Mutating a minibinder against an Activator of Hsp90 ATPase homologue

The target is the Activator of Hsp90 ATPase homologue 1/2-like C-terminal domain-containing protein from Actinomycetes.

Target sequence: MLGSLRAEDGRGVVRLEDRVRAAPDDVWSALTSRDRLAVWLGEVDGDLREGGELRARFVATGWEGVVRVRECRPGERLVVETSTPDQPDGRFEISLDVEGECTHLVVEDHGVPLDQVAAYAAGDQVHVEDLVSHLGGGERCDARARFEVLHPLYQRLGLLG

Starting minibinder: SERPSFEELLAGYRGEFEEFLREFAEENGEFDGDDDDEEISAVILDFIEEKVKDKRLRRALLQVFADEPKEVLREVKKILLRLGLL

This is the structural model for those sequences.
């Protein structure tokens, strides 16, 4: 997996996609079940329904913050806004489409500071790779080691890649 | 895999890559075994950024490195051994 980076309205966008050998309902469960999120992403507390608000703590990257659910279409689409006191607000858009025996997973991270887009891309990819591993019955990666591989790659890829 | 290896993608650049590695070693000393994986990775990425002008090839090389970083390092270490730099 290697994502793509673009600029939109003066901010960065990270796009990651994969074709996962799992049904859309299983992918959806991994994204929205508190018990499953705890395995591959981190702890969440609050309301996962549309209009809901959560506090989250990610184990892989150490991110802590508030997540607000803006759109929730089960098995199809999840849009969340993220905030932390020390960083600009973010927006994640996740789409699922059936493709034969696979689910086409698209994850976009919007509103990324342009000077940090490579770091956000590396962190986002660690999380998406951990999701895909979880769906296949695998474990989380060594997030620090994986980030150190990916971050310099995204620095060289740039906004045109 | 149906995807070309890092070495196969690099084939048209092999001579330039070898020269790049020699120049690096002249400036910084030869590579020193397993503890140099980060340094070897940095040299590979610097080569791709500085010498690979074709954007499609650049992305393909980076994608293989993202997917199989240990295999790419193993391939490049074989090249370093052949050059007498490892």
């Amino acid at each position: 997996m290697l994502g793509s980076l673009r600029a939109e309205d003066g901010r960065g966008v990270v796009r990651l996609e994969d074709r996962v050998r799992a049904a859309p309902d299983d992918v959806w469960s991994a994204l929205t079940s508190r018990d499953r999120l705890a395995v591959w992403l981190g702890e969440v507390d609050g309301d996962l329904r549309e209009g809901g608000e959560l506090r989250a703590r990610f184990v892989a990257t150490g991110w802590e913050g508030v997540v607000r659910v803006r759109e929730c279409r089960p098995g199809e689409r999840l849009v969340v806004e993220t905030s932390t006191p020390d960083q600009p607000d973010g927006r994640f858009e996740i789409s699922l489409d059936v493709e034969g025996e696979c689910t086409h997973l698209v994850v976009e991270d919007h509103g990324v500071p342009l000077d940090q887009v490579a770091a956000y891309a590396a962190g986002d990819q660690v999380h998406v790779e951990d999701l895909v591993s979880h769906l296949g019955g695998g474990e989380r990666c060594d997030a620090r080691a994986r980030f150190e591989v990916l971050h310099p790659l995204y620095q060289r890829l740039g906004l045109l890649g | 895999s149906e995807r070309p290896s890092f070495e196969e993608l690099l084939a048209g650049y092999r001579g330039e890559f070898e020269e790049f590695l020699r120049e690096f070693a002249e400036e910084n000393g030869e590579f020193d075994g397993d503890d140099d994986d980060e340094e070897i990775s940095a040299v590979i990425l610097d080569f791709i950024e500085e010498k690979v002008k074709d954007k499609r090839l650049r992305r393909a090389l980076l994608q293989v490195f993202a997917d199989e970083p240990k295999e790419v390092l193993r391939e490049v270490k074989k090249i370093l051994l052949r050059l007498g730099l490892l």

Every structure and binding outcome here is a computed prediction, and none has been measured.

Our parent, meaning the best design so far, is the starting minibinder, whose Leu62 rests against target Leu157. With valine in place of Leu62, should we expect a stronger binder or a weaker one?

Prediction: A weaker one, so leucine stays. Valine touches target Leu2, Leu153 and Leu157, but binder Glu49 stops packing against target Arg156. The shorter, branched side chain may shift how the binder sits.

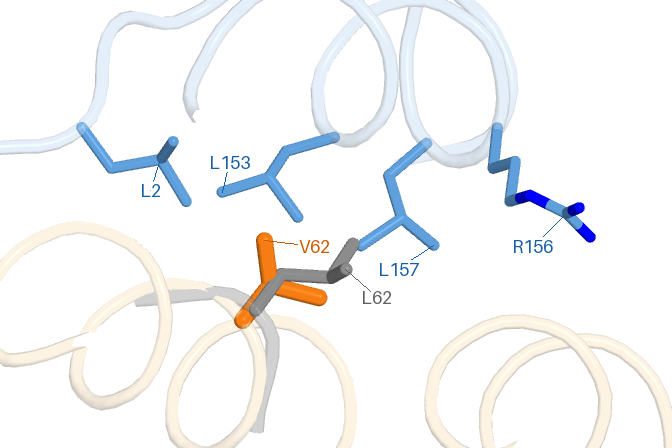
Valine (orange) in place of binder Leu62 (gray), with target Leu2, Leu153, Arg156 and Leu157 in blue. Here and below, any dashes link polar atoms that lie close in one sampled model; the text follows the consensus of the predictions, so the two can differ.

Binder Glu49 forms a salt bridge with target Arg156, and binder Asp67 hydrogen-bonds to the backbone of target Met1. Is tryptophan in place of each predicted to favour binding or disfavour it?

Prediction: It strongly disfavours it, and the parent stands. The variant cannot be placed reliably on the target. Losing either polar contact could be responsible, as could the added bulk.

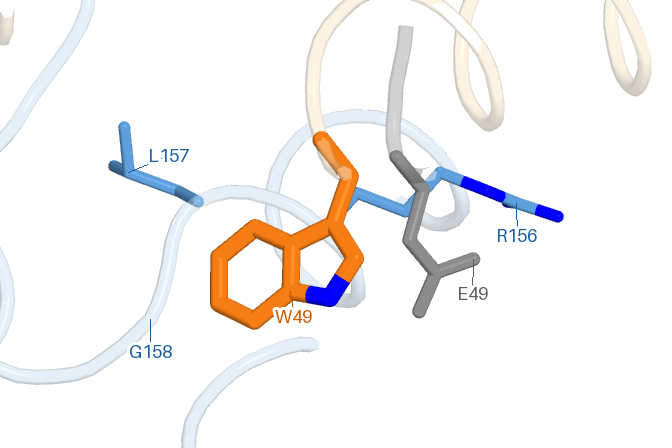
Tryptophan in place of binder Glu49, with target Arg156, Leu157 and Gly158.

Binder Arg59 lies against target Leu2 and hydrogen-bonds to the backbone of Leu2 and Gly3, while binder Leu62 meets target Leu157. Would you expect lysine in place of Arg59, with phenylalanine in place of Leu62, to make a better or a worse binder?

Prediction: Neither; it stays comparable, and we keep the parent. Phenylalanine reaches target Leu2, Leu153, Arg156 and Leu157, but lysine only grazes Leu2, and binder Glu49 loses its salt bridge. Broader packing may offset the lost polar contacts.

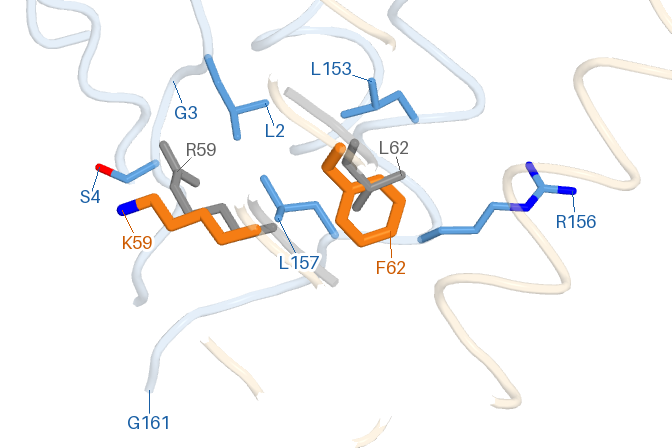
Lysine and phenylalanine in place of binder Arg59 and Leu62, with target Leu2, Gly3, Leu153, Arg156 and Leu157.

In the binder's third helix, Arg58 brushes target Arg156, and Leu62 contacts target Leu157. Does lysine in place of Arg58, with glutamate in place of Leu62, give better predicted affinity than the parent has?

Prediction: No, far poorer affinity, with no dependable bound arrangement. Both are discarded. The likelier cause is glutamate, which brings a charge among the target's leucines, though the pair cannot establish that.

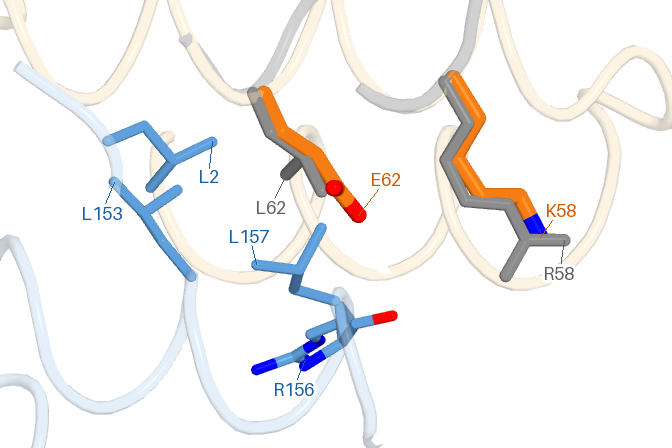
Lysine and glutamate in place of binder Arg58 and Leu62, laid onto the parent's pose beside target Leu2, Leu153, Arg156 and Leu157.

Leu45, in the binder's second helix, nestles against target Pro152, Leu153 and Arg156, and binder Gln63 touches target Leu2. Does tyrosine in place of Leu45, with isoleucine in place of Gln63, weaken or strengthen the modelled association?

Prediction: It weakens it greatly, and neither is kept. There are no trustworthy contacts to inspect. Tyrosine may crowd the site, or isoleucine, which branches close to the backbone, may fit poorly.

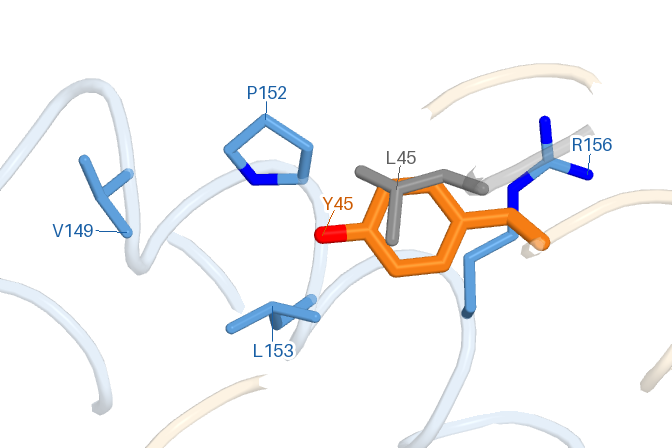
Tyrosine in place of binder Leu45, with target Val149, Pro152, Leu153 and Arg156.

Ala66, in the binder's third helix, hydrogen-bonds through its backbone to target Arg146. Does glutamine in place of Ala66 improve predicted binding?

Prediction: No, it makes binding far worse and leaves the binder's placement uncertain. Alanine stays. Glutamine offers the same backbone atoms, so the trouble is probably a lack of room for its longer side chain.

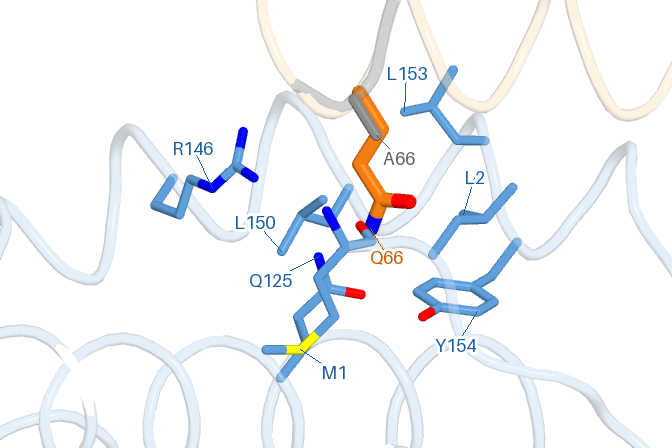
Glutamine in place of binder Ala66, laid onto the parent's pose near target Arg146, Leu150 and Leu153.

Return to binder Glu49, paired with target Arg156, and binder Asp67, bonded to target Met1. With glutamine in place of Glu49 and leucine in place of Asp67, is the predicted binder stronger or weaker than the parent?

Prediction: Much weaker, with no convincing fit to the target, so the parent remains. These replacements are far smaller than tryptophan, which suggests that losing one or both acidic groups matters apart from bulk.

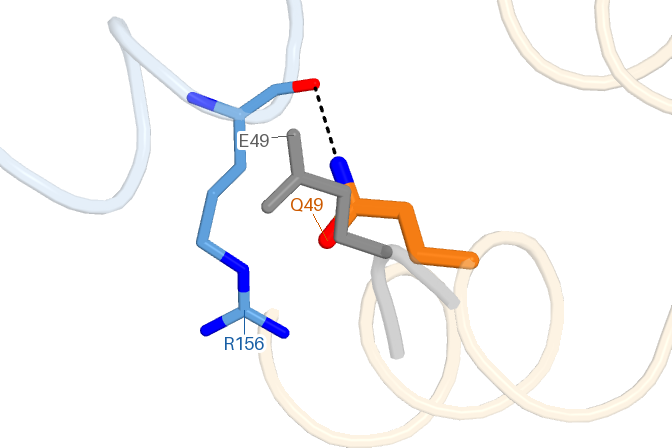
Glutamine in place of binder Glu49, with target Arg156.

Glu30 sits in a binder loop and has no lasting contact with the target. Should phenylalanine in place of Glu30 be expected to favour binding or disfavour it?

Prediction: Neither, it seems, and the mutation is left behind. Phenylalanine finds no regular partner either, presumably because the position lies too far from the target.

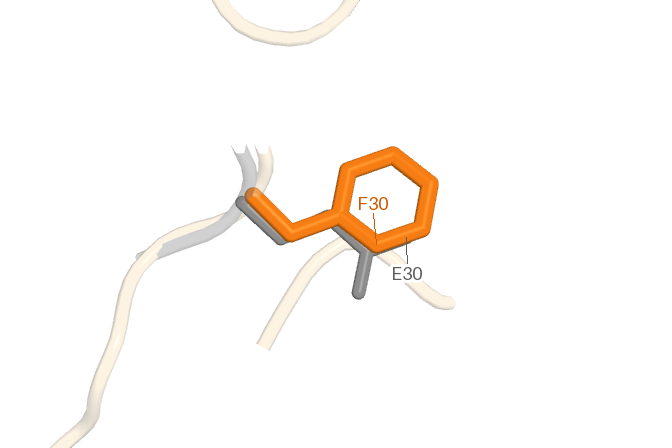
Phenylalanine in place of binder Glu30, with no target residue near enough to draw.

Binder Ala66 and Asp67 hydrogen-bond to target Arg146 and Met1, respectively. Can you judge whether leucine in place of Ala66 and proline in place of Asp67 make the modelled binder better or worse?

Prediction: Far worse, and we drop both. No reliable complex emerges. Leucine may be too large, while proline removes the acidic group and could distort the end of the helix.

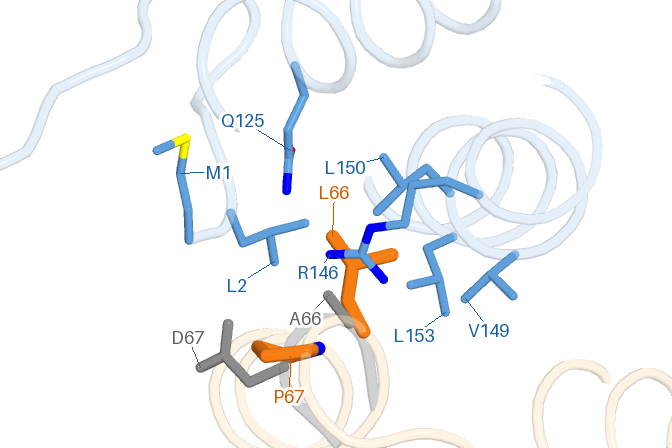
Leucine and proline in place of binder Ala66 and Asp67, laid onto the parent's pose near target Met1, Arg146 and Leu150.

Along the binder's third helix, Gln63 leans on target Leu2 and Phe65 on target Leu153. Does glutamate in place of Gln63, with isoleucine in place of Phe65, give better computed affinity?

Prediction: Yes, better affinity, and this variant becomes the parent. Each new residue keeps the same partner, so the contacts do not explain the gain. Isoleucine might fit more comfortably, or glutamate might suit the target's nearby amino terminus, but neither can be credited alone.

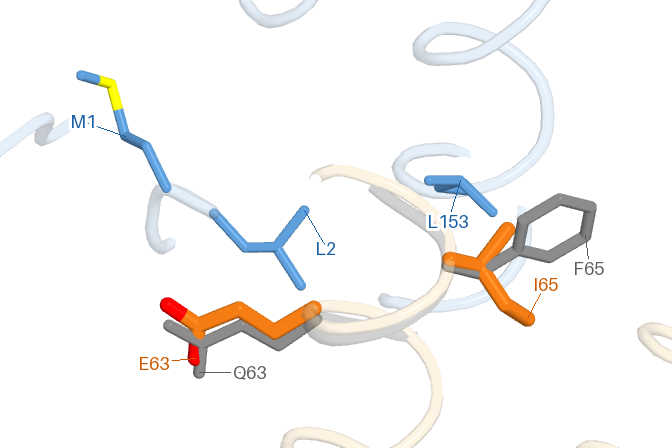
Glutamate and isoleucine in place of binder Gln63 and Phe65, with target Met1, Leu2 and Leu153.

Binder Leu45 contacts target Pro152, Leu153 and Arg156, whereas binder Lys55 has no consistent partner. Does phenylalanine in place of Leu45, with arginine in place of Lys55, weaken or strengthen the predicted association?

Prediction: It weakens it, so both are set aside. Phenylalanine keeps leucine's partners and arginine skims target Leu159, Leu160 and Gly161, but binder Asp46 and Glu49 lose their salt bridges to target Arg156. Perhaps the ring nudges that arginine out of reach.

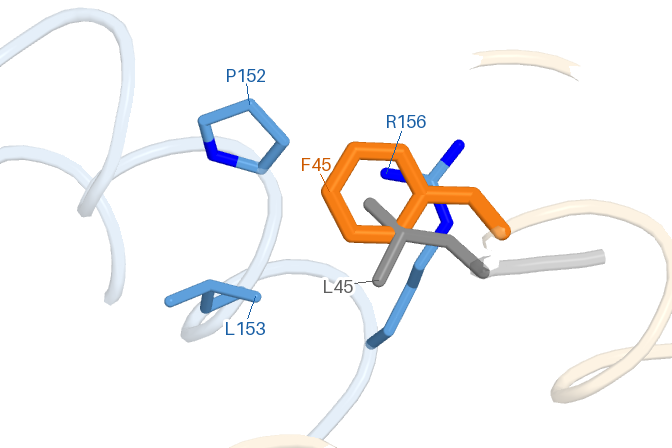
Phenylalanine in place of binder Leu45, with target Pro152, Leu153 and Arg156.

Glu39, in the binder's second helix, makes no sustained contact with the target. Does lysine in place of Glu39 improve modelled binding?

Prediction: No, it is roughly neutral, and glutamate stays. Lysine also remains clear of the target, so the charge reversal is probably too remote to matter.

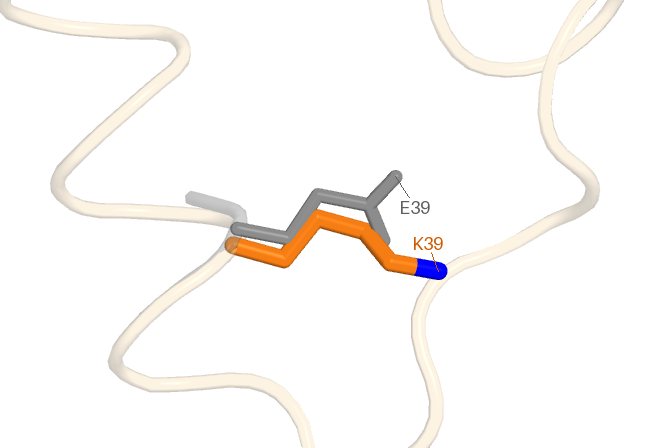
Lysine in place of binder Glu39, with no target residue close enough to show.

In this parent, binder Arg58 has no steady partner, and binder Ile65 sits against target Leu153. With glutamate in place of Arg58 and arginine in place of Ile65, do you expect a stronger binder or a weaker one?

Prediction: A far weaker one, whose position on the target is unresolved. Neither mutation survives. Burying arginine's charge against a leucine is a plausible cause, although glutamate may contribute.

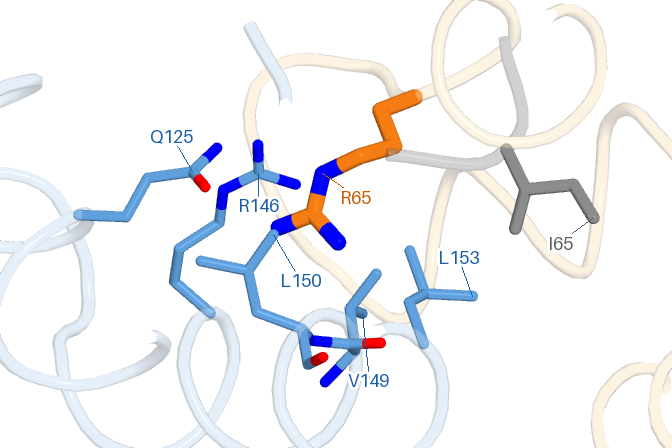
Arginine in place of binder Ile65, laid onto the parent's pose near target Arg146, Val149, Leu150 and Leu153.

Consider again binder Leu45, against target Pro152, Leu153 and Arg156, and binder Ala66, bonded to target Arg146. Are tryptophan in place of Leu45 and isoleucine in place of Ala66 predicted to favour binding or disfavour it?

Prediction: They disfavour it heavily, yielding no credible placement, and the parent holds. Both add bulk, and the result fits the earlier suggestions that these positions have little room to spare.

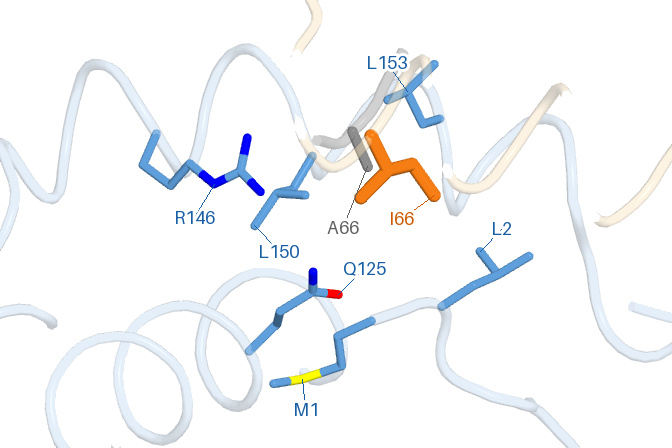
Isoleucine in place of binder Ala66, with target Met1, Leu2, Arg146, Leu150 and Leu153.

Binder Arg58 still lacks a stable contact with the target. How would you assess leucine in place of Arg58: a better predicted binder or a worse one?

Prediction: A better binder, which becomes the parent. Leucine touches target Leu157 only lightly, while binder Leu62, a helical turn away, now also packs against target Arg156. Removing a positive charge near Arg156 may ease repulsion, and leucine may extend the binder's nonpolar face.

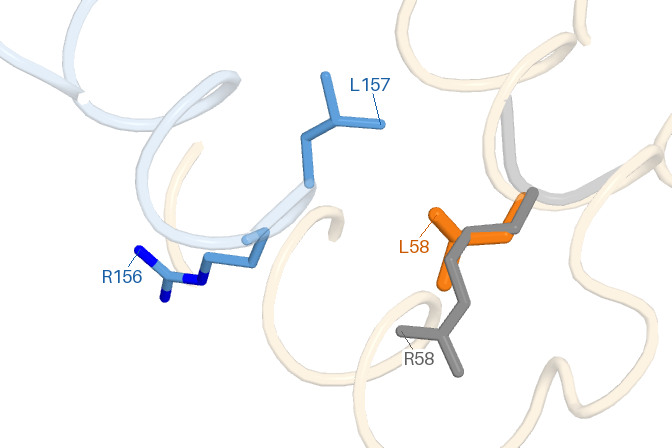
Leucine in place of binder Arg58, with target Arg156 and Leu157.

Binder Glu49 both lies along target Arg156 and pairs with its charge. Does aspartate in place of Glu49 give better predicted affinity than the parent has?

Prediction: No, about equal affinity, so glutamate is retained. Aspartate preserves both interactions. Elsewhere, binder Leu45 loses target Pro152 and Leu153, binder Asp46 loses its salt bridge, and binder Leu62 gains target Leu153. Charge seems to matter more here than length.

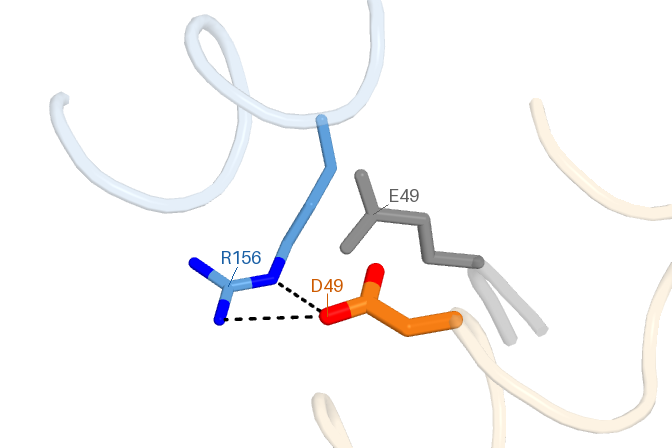
Aspartate in place of binder Glu49, with target Arg156.

Arg22 and Lys78, in the binder's first and fourth helices, have no persistent target contacts. Does glutamate in place of Arg22, with alanine in place of Lys78, weaken or strengthen the computed association?

Prediction: It does neither, and the parent is unchanged. The replacements do not engage the target either, which probably explains why losing these positive charges matters so little.

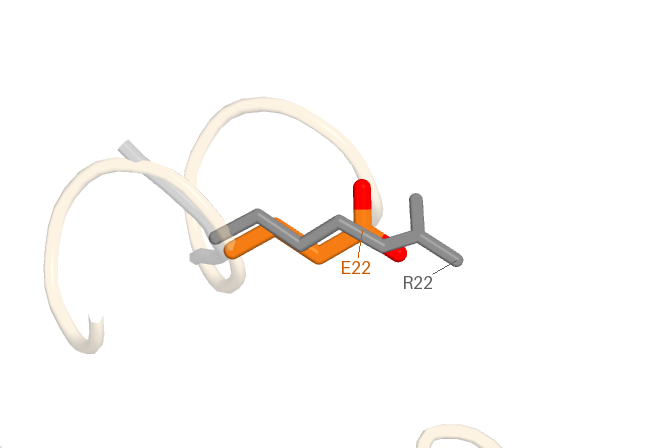
Glutamate in place of binder Arg22, with no target residue within drawing range.

Binder Arg59 hydrogen-bonds to the backbone of target Leu2 and Gly3 and presses against Leu2. Does histidine in place of Arg59 improve predicted binding?

Prediction: No, it is roughly neutral, and arginine stays. Histidine keeps those interactions and adds target Leu157, while binder Glu63 picks up target Met1. Histidine apparently does arginine's job, with no evident benefit from the extra contacts.

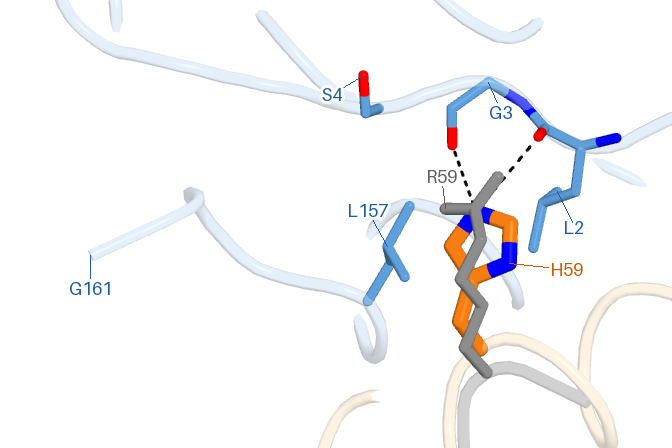
Histidine in place of binder Arg59, with target Leu2, Gly3, Ser4 and Leu157.

The best design overall carries leucine in place of Arg58, glutamate in place of Gln63 and isoleucine in place of Phe65. It is predicted to bind far better than the starting minibinder, and its interface is modelled with confidence.

Final sequence: SERPSFEELLAGYRGEFEEFLREFAEENGEFDGDDDDEEISAVILDFIEEKVKDKRLLRALLEVIADEPKEVLREVKKILLRLGLL

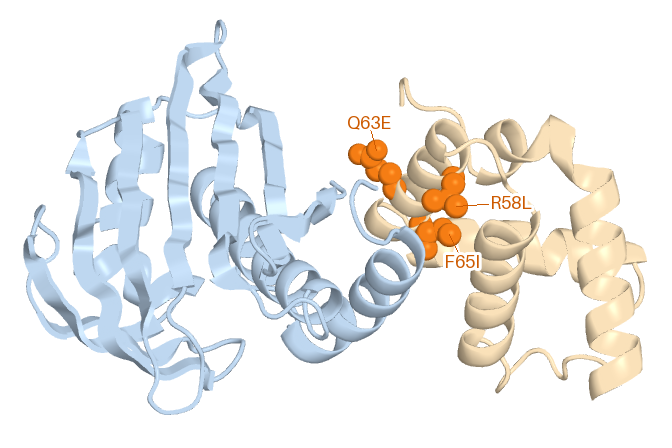
The whole final complex, with the target pale blue, the binder pale orange and the side chains that differ from the start as orange spheres.

What, then, does this target want from a binder? The predictions favour a nonpolar face against the target's helical stretch from Val149 to Leu157, supplied by binder Leu45, Leu62, Ile65 and Pro69, with Leu58 preferred to arginine at its edge. Medium-sized aliphatic side chains serve well. At binder position 62, valine does worse than leucine, while phenylalanine is tolerated alongside Lys59. The support for binder Ile65 is shared with Glu63, which rests against target Leu2.

Around that face, the predictions favour keeping the polar contacts. Acidic residues at binder positions 46 and 49 pair with target Arg156, and either glutamate or aspartate serves at 49. Arginine or histidine at binder position 59 holds the backbone of target Leu2 and Gly3, and binder Asp67 holds that of target Met1. Binder position 66 is best left as a small alanine, its backbone bonded to target Arg146.

The predictions argue most directly against enlarging binder Ala66 or shortening Leu62 to valine. From paired mutations, and so less certainly, they also discourage aromatic rings at binder position 45, charges at 62 or 65, and removing the acids at 49 and 67 together. The mutations tried away from the interface, at binder positions 22, 30, 39 and 78, leave predicted binding about where it is.